# Fitting a helical minibinder to an HNH endonuclease

The binder covers a patch of an HNH endonuclease from Alphaproteobacteria where strands, loops and a helical residue meet. The surface is largely hydrophobic, lined with methionine, aromatic and branched side chains, with a positively charged arginine at one end.

Target sequence: MPIRAENRWLYPIDWQQLSGTIRFERAGRRCEQCRRPHLRRVAHLGDGRWWDAEASCWRSDQGKRVSMKAGFTLASVRMTYVVLACAHLDHDPGNSASNNLRALCQRCHMIHDAAEHRWQRWWNAFRLRALRDLYEDPRITRQRDAAS

Starting binder, 68 residues: MSEAELEYMREFLRLQIQILSAWIKEVAEEEEDEEEREAKLRAIRRLKAEVVAKAAKVEEEYERVKRQ

Co-folded model of the target and the binder:
Amino acid sequence: MPIRAENRWLYPIDWQQLSGTIRFERAGRRCEQCRRPHLRRVAHLGDGRWWDAEASCWRSDQGKRVSMKAGFTLASVRMTYVVLACAHLDHDPGNSASNNLRALCQRCHMIHDAAEHRWQRWWNAFRLRALRDLYEDPRITRQRDAAS
Amino acid sequence: MSEAELEYMREFLRLQIQILSAWIKEVAEEEEDEEEREAKLRAIRRLKAEVVAKAAKVEEEYERVKRQ
Repeated sequence: MPIRAENRWLYPIDWQQLSGTIRFERAGRRCEQCRRPHLRRVAHLGDGRWWDAEASCWRSDQGKRVSMKAGFTLASVRMTYVVLACAHLDHDPGNSASNNLRALCQRCHMIHDAAEHRWQRWWNAFRLRALRDLYEDPRITRQRDAAS
Repeated sequence: MSEAELEYMREFLRLQIQILSAWIKEVAEEEEDEEEREAKLRAIRRLKAEVVAKAAKVEEEYERVKRQ
């Protein structure tokens, strides 16, 4: 995933080297979640299962070997191109510690981002409810400016 | 079809053939009912033969386009 322009100032100057070290040395050119290989086309079923041509097996969206049992049809097979990018586990682009970085394929990166988006929506809704409760509970002080 | 499109199709069909070969092996090894096993193998082998034939046609067209 390319760096968003508004976040570029948060990345270290050597980001390309750091990202390459994570993707190629630590991760061994495979997604650290599902093991899809970097810069290769893979066949997949749309439910997260994908064909590992090197190992001659199907893998789940967690990278575990699985069978193709009932429900498989050849018509459901799709092909996609895999690119690894580094994701920030805590969603803070200013935190480039190696234990906060994970090499993810596009699918796992999107799922990672979607979970953050769901948490942000929940947090915003919770914050709005808490703010409403503060206005409706007379025991809560109106000097809540530091507690936000 | 363009050379790029033919290259994409060549790779996709090759992967399908690998998948069908793995399916045949799985059924041959895991299906305990002999009658069900043979019926499944016949169907999958027929499907594989169809994909192999399609792959051969795509290979011919790819070589033709590449020579131009």

The binder's first helix supplies nearly all of the interface. Its Y8, E11, F12 and L15 lie over a region formed by target R41, A43, V77, R78 and M79. Farther along, binder Q18, I19, A22 and W23 cover target W51, W58, M68 and F72. Binder Q16 and L20 meet target L74, joined by L47 from the second helix.

Every structure and binding outcome described here is computed rather than measured. Each step alters the best design so far and is compared with it.

## Step 1: Q16L

Binder Q16 rests against target L74, and the change replaces its polar amide with a branched hydrocarbon. When binding is evaluated, Q16L is predicted to hurt it, so the starting design is kept.

The binder shifts on the target. Its L16 meets target V77 instead of L74, its L15 reaches target V42, and its L47 loses touch with L74. Pairing two leucines looks attractive on paper, but here it seems to disturb the packing around L74.

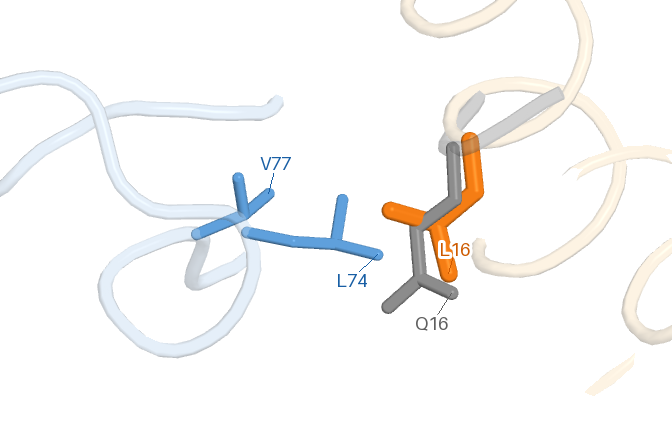
Q16L beside target L74 and V77, with the old side chain in gray, the new one in orange and target residues in blue. Only one of the repeated predictions is pictured each time, with dashes for its possible hydrogen bonds; the discussion ignores those that don't recur across predictions.

## Step 2: Q16Y+E26N

Binder Q16, on target L74, becomes aromatic, while binder E26, which only grazes the target loop at S67, M68 and K69, becomes shorter and neutral. When Q16Y+E26N is modeled, the complex is destabilized, and neither change is retained.

Y16 stays on target L74 and N26 settles against target M68. Binder L15, I19 and W23 add contacts, but binder Y8 leaves target M79 and binder F12 leaves target V77 and R78. These losses may outweigh the gains, although neither change can be blamed alone.

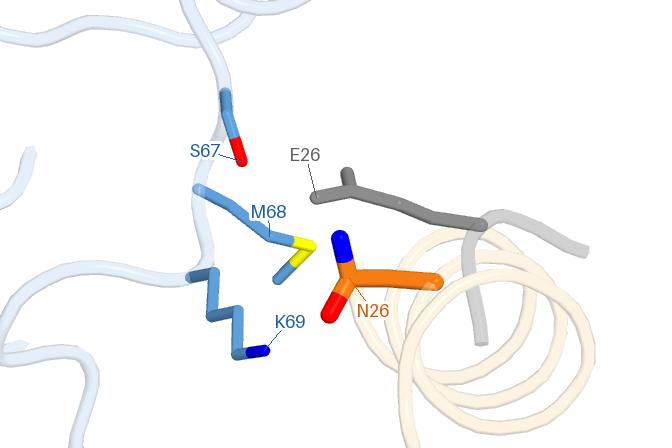
E26N beside target S67, M68 and K69.

## Step 3: E11V

Binder E11 lies against target R41 and forms a salt bridge with it; valine is smaller and uncharged. For the E11V variant, predicted affinity rises, and it becomes the best design so far.

V11 touches both R41 and M79 of the target, while binder E7, one helical turn away, takes over the salt bridge. The likely benefit is a division of labor, with position 11 providing nonpolar packing and position 7 pairing with the charge.

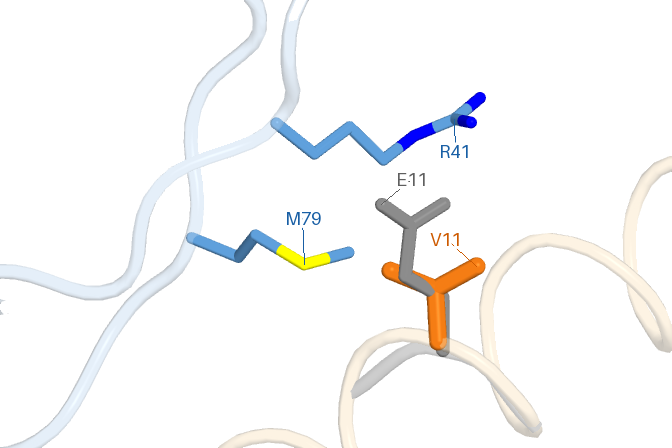
E11V beside target R41 and M79.

## Step 4: Y62F

Binder Y62, in the second helix, has no lasting contact with the target, and phenylalanine removes its hydroxyl group. In the prediction, Y62F neither helps nor hurts binding appreciably, so tyrosine stays.

F62 is also clear of the target, which suggests that the hydroxyl matters little to the interface.

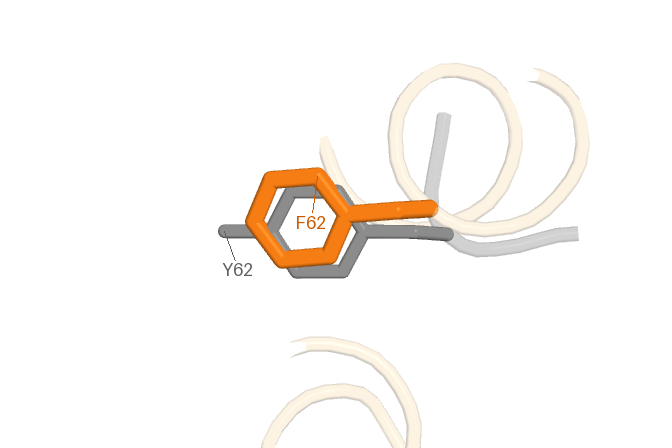
Y62F, with no target residue near enough to show.

## Step 5: Q16L

Leucine again replaces binder Q16 on target L74, this time in the design carrying V11. The modeled complex is destabilized, and Q16 is kept.

As in step 1, L16 moves to target V77 and binder L47 parts from target L74. The same response in two backgrounds strengthens the inference that glutamine suits the local packing better.

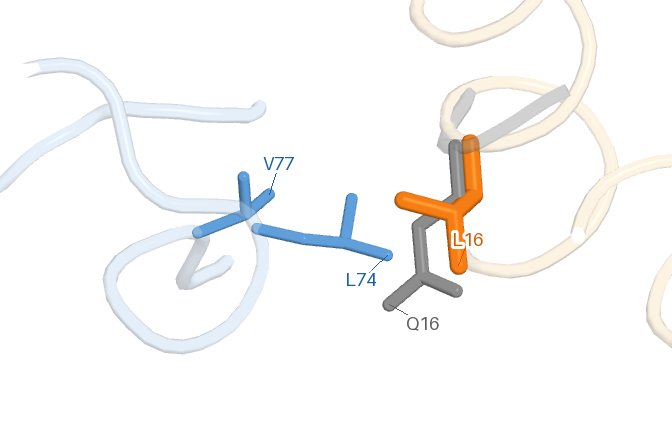
Q16L beside target L74 and V77.

## Step 6: V52E

This change puts a negative charge at binder V52, a second-helix position that does not steadily touch the target. Predicted affinity for the V52E variant stays about level, and the change is not carried forward.

E52 finds no target partner either, which probably explains why such different chemistry has so little effect.

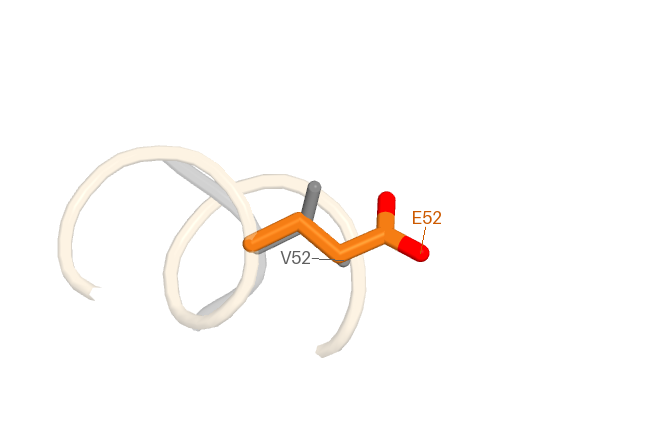
V52E, with no target residue within drawing range.

## Step 7: F12Q+Q16Y

Binder F12 spreads its ring over target V77, R78 and M79, while binder Q16 contacts target L74. The changes make the first position polar and the second aromatic. Together they are predicted to hurt binding severely, and both are discarded.

The binder can no longer be placed reliably, so no new contacts can be assigned. Losing the phenylalanine's broad hydrophobic surface is a plausible cause, but Q16Y also appeared in the unfavorable pair of step 2 and may contribute.

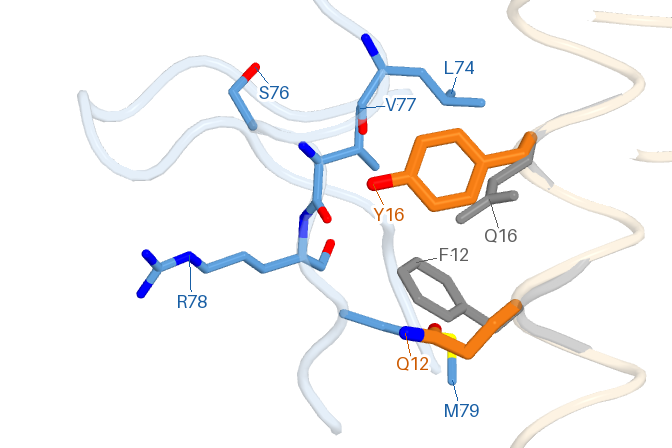
F12Q+Q16Y overlaid on the earlier design's pose, with target L74, S76, V77, R78 and M79.

## Step 8: E7D+R46K

Binder E7 forms the salt bridge with target R41, whereas binder R46 has no regular target partner. Both changes preserve charge. When E7D+R46K is modeled, the complex is stabilized, and the pair joins V11 in the best design so far.

D7 keeps the salt bridge and K46 remains off the interface, so the contacts do not explain the gain. The shorter aspartate might give up less flexibility on pairing, but its effect cannot be separated from that of R46K.

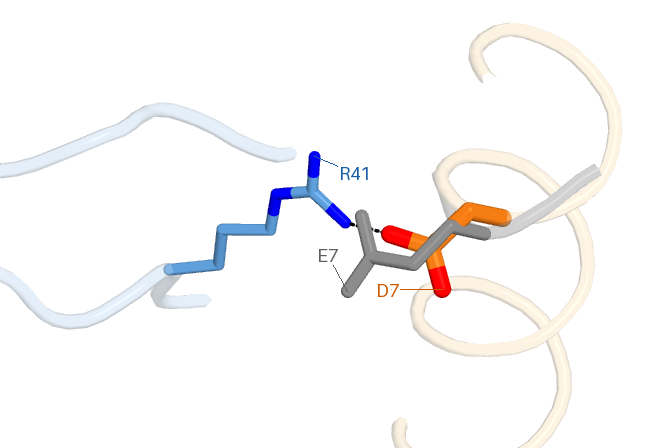
E7D beside target R41.

## Step 9: D7Y

Binder D7, paired with target R41, is exchanged for a large, neutral aromatic residue. For the D7Y variant, predicted affinity falls sharply, and aspartate stays.

No dependable binding arrangement emerges. Tyrosine can stack against arginine but cannot form the salt bridge, so the lost charge, perhaps along with the added bulk, is the likely cause.

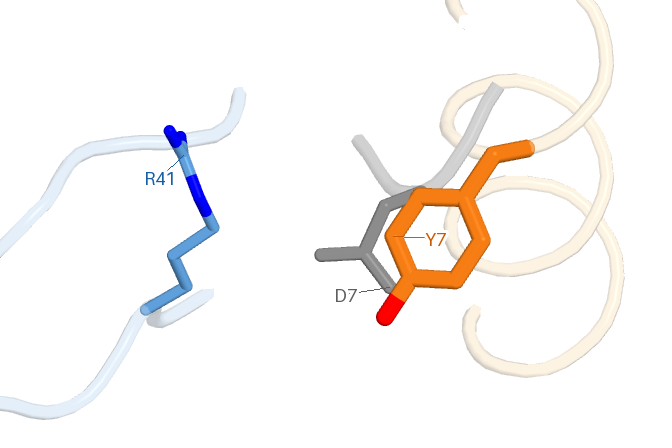
D7Y beside target R41.

## Step 10: L15A+E26S

Binder L15 sits on target A43 and M79, and in the best design so far binder E26 leans on target M68. Both side chains are shortened. Evaluation of L15A+E26S predicts much weaker binding, and the pair is dropped.

The binder's position becomes uncertain. Trimming L15 could leave a gap in the middle of the hydrophobic interface, although E26S may share the responsibility.

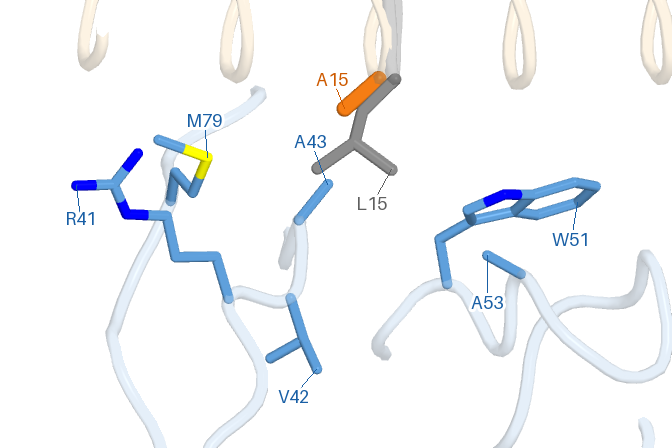
L15A overlaid on the earlier design's pose, with target R41, V42, A43, W51, A53 and M79.

## Step 11: L20Y

Binder L20 meets target L74, leucine against leucine, and tyrosine introduces a ring with a polar tip. When L20Y is modeled, the complex is strongly destabilized, so L20 is retained.

The predicted placement is too uncertain to reveal new contacts. The longer, rigid side chain probably does not fit where binder Q16, L20 and L47 gather around target L74.

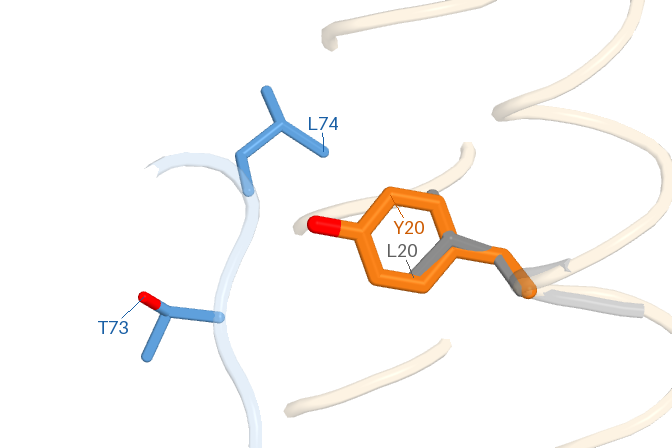
L20Y beside target T73 and L74.

## Step 12: Y8W

Binder Y8 now touches target M79, and tryptophan gives this position a larger, double ring. For the Y8W variant, predicted affinity rises, making it the best design so far.

W8 keeps the contact with target M79 and also reaches R41 and T80. The broader ring appears to cover more of the target's strands, and its electron-rich face is chemically well suited to both methionine and arginine.

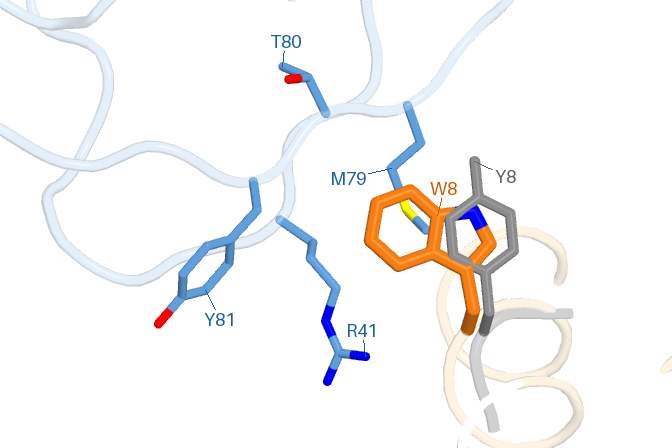
Y8W beside target R41, M79, T80 and Y81.

## Step 13: D7N+E30S

Binder D7 pairs with target R41, while binder E30, later in the first helix, makes no persistent target contact. Each change removes a negative charge. The pair is predicted to hurt binding greatly and is not kept.

The binder adopts a different pose, in which neither N7 nor S30 steadily touches the target. Asparagine is about the size of aspartate, so the result fits a need for charge at position 7, as step 9 suggested. An effect of E30S cannot be excluded.

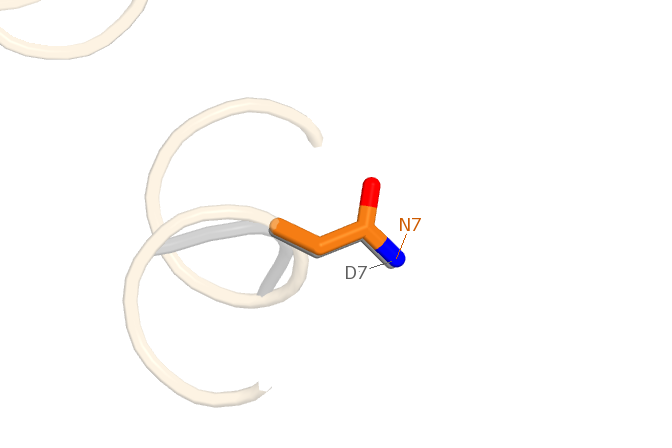
D7N with the old binder overlaid on the new pose and no target residue near enough to show.

## Step 14: E60V

Binder E60 lies in the second helix, outside the interface, and valine makes the position nonpolar. The modeled complex is essentially unaffected, and E60 remains.

V60 does not engage the target either. As at binder positions 52 and 62, separation from the target seems to leave the prediction insensitive to the change.

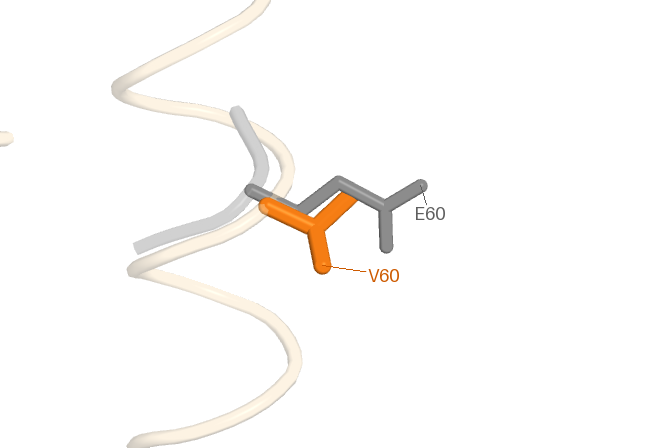
E60V, with no target residue close enough to draw.

## Step 15: Q18F

Binder Q18 both lies against target W51 and forms a hydrogen bond with it. Phenylalanine offers an aromatic ring in place of the amide. Predicted affinity for the Q18F variant falls steeply, and glutamine is kept.

No trustworthy pose is found. Phenylalanine's side chain cannot reproduce the hydrogen bond and may also crowd the site, and any stacking with target W51 apparently fails to compensate.

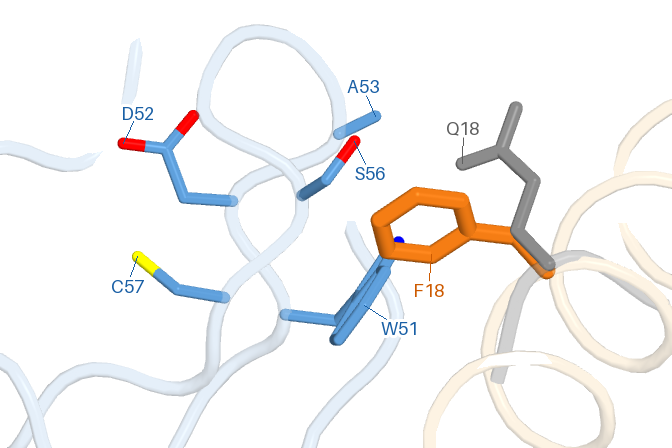
Q18F overlaid on the earlier design's pose, with target W51, D52, A53, S56 and C57.

## Step 16: W23M

Binder W23 covers the target loop residues M68 and F72. Methionine is also hydrophobic, but slimmer and more flexible. When binding is evaluated, W23M is predicted to weaken it greatly, so tryptophan stays.

The variant has no well-defined position on the target. Hydrophobicity alone seems insufficient here, and the loop probably needs a broad, rigid surface to rest against.

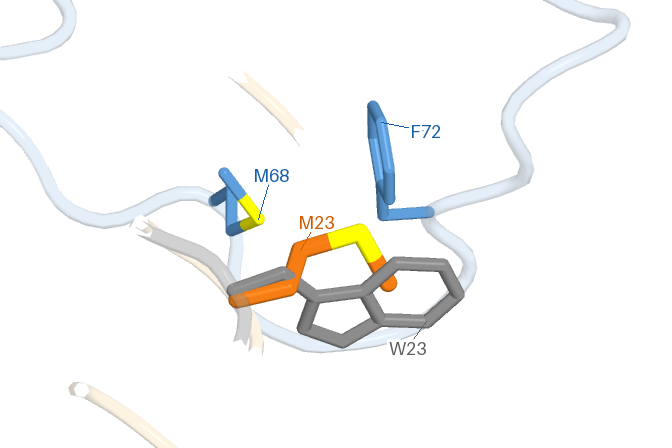
W23M overlaid on the earlier design's pose, with target M68 and F72.

## The resulting design

The best design overall is the one from step 12, which carries E7D+Y8W+E11V+R46K. It is predicted to bind far better than the starting design, and its interface is modeled with confidence.

Final sequence: MSEAELDWMRVFLRLQIQILSAWIKEVAEEEEDEEEREAKLRAIRKLKAEVVAKAAKVEEEYERVKRQ

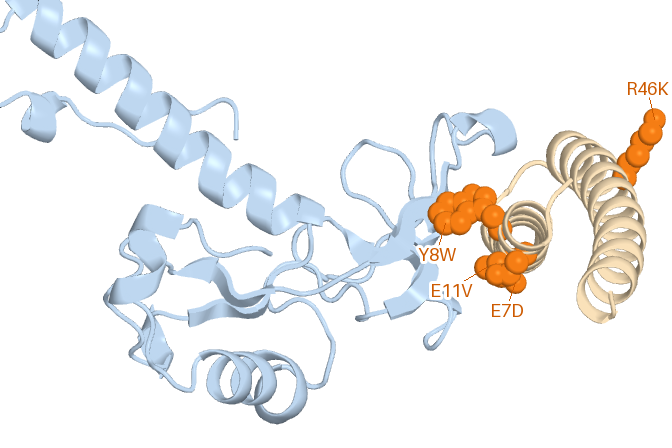
The whole final complex, with the target in pale blue, the binder in pale orange and side chains that differ from the start as orange spheres.

## What this target wants from a binder

The predictions favor a helix with a mostly hydrophobic face and a few well-placed polar groups. Around target R41 and M79, they favor an acidic residue at binder position 7, a broad aromatic ring at 8 and a compact nonpolar side chain at 11. Aspartate is the preferred acid, with the caveat that it was introduced together with K46.

Binder F12 and L15 continue the hydrophobic cover over the target's strands and appear worth keeping, though each was altered only as part of a pair. Binder Q18 supplies the hydrogen bond to target W51, and binder W23 provides a large ring for target M68 and F72. Around target L74, the predictions prefer binder Q16 and L20. Binder I19, A22 and L47 complete the nonpolar interface but were not varied.

The changes to avoid, according to the predictions, are removing the charge at binder position 7, replacing Q16 with leucine, putting an aromatic ring at 18 or 20, and slimming W23. Single changes at 52, 60 and 62 make little predicted difference. Added nonpolar surface is favored at positions 8 and 11, where it extends the packing while the binder still holds a salt bridge to target R41.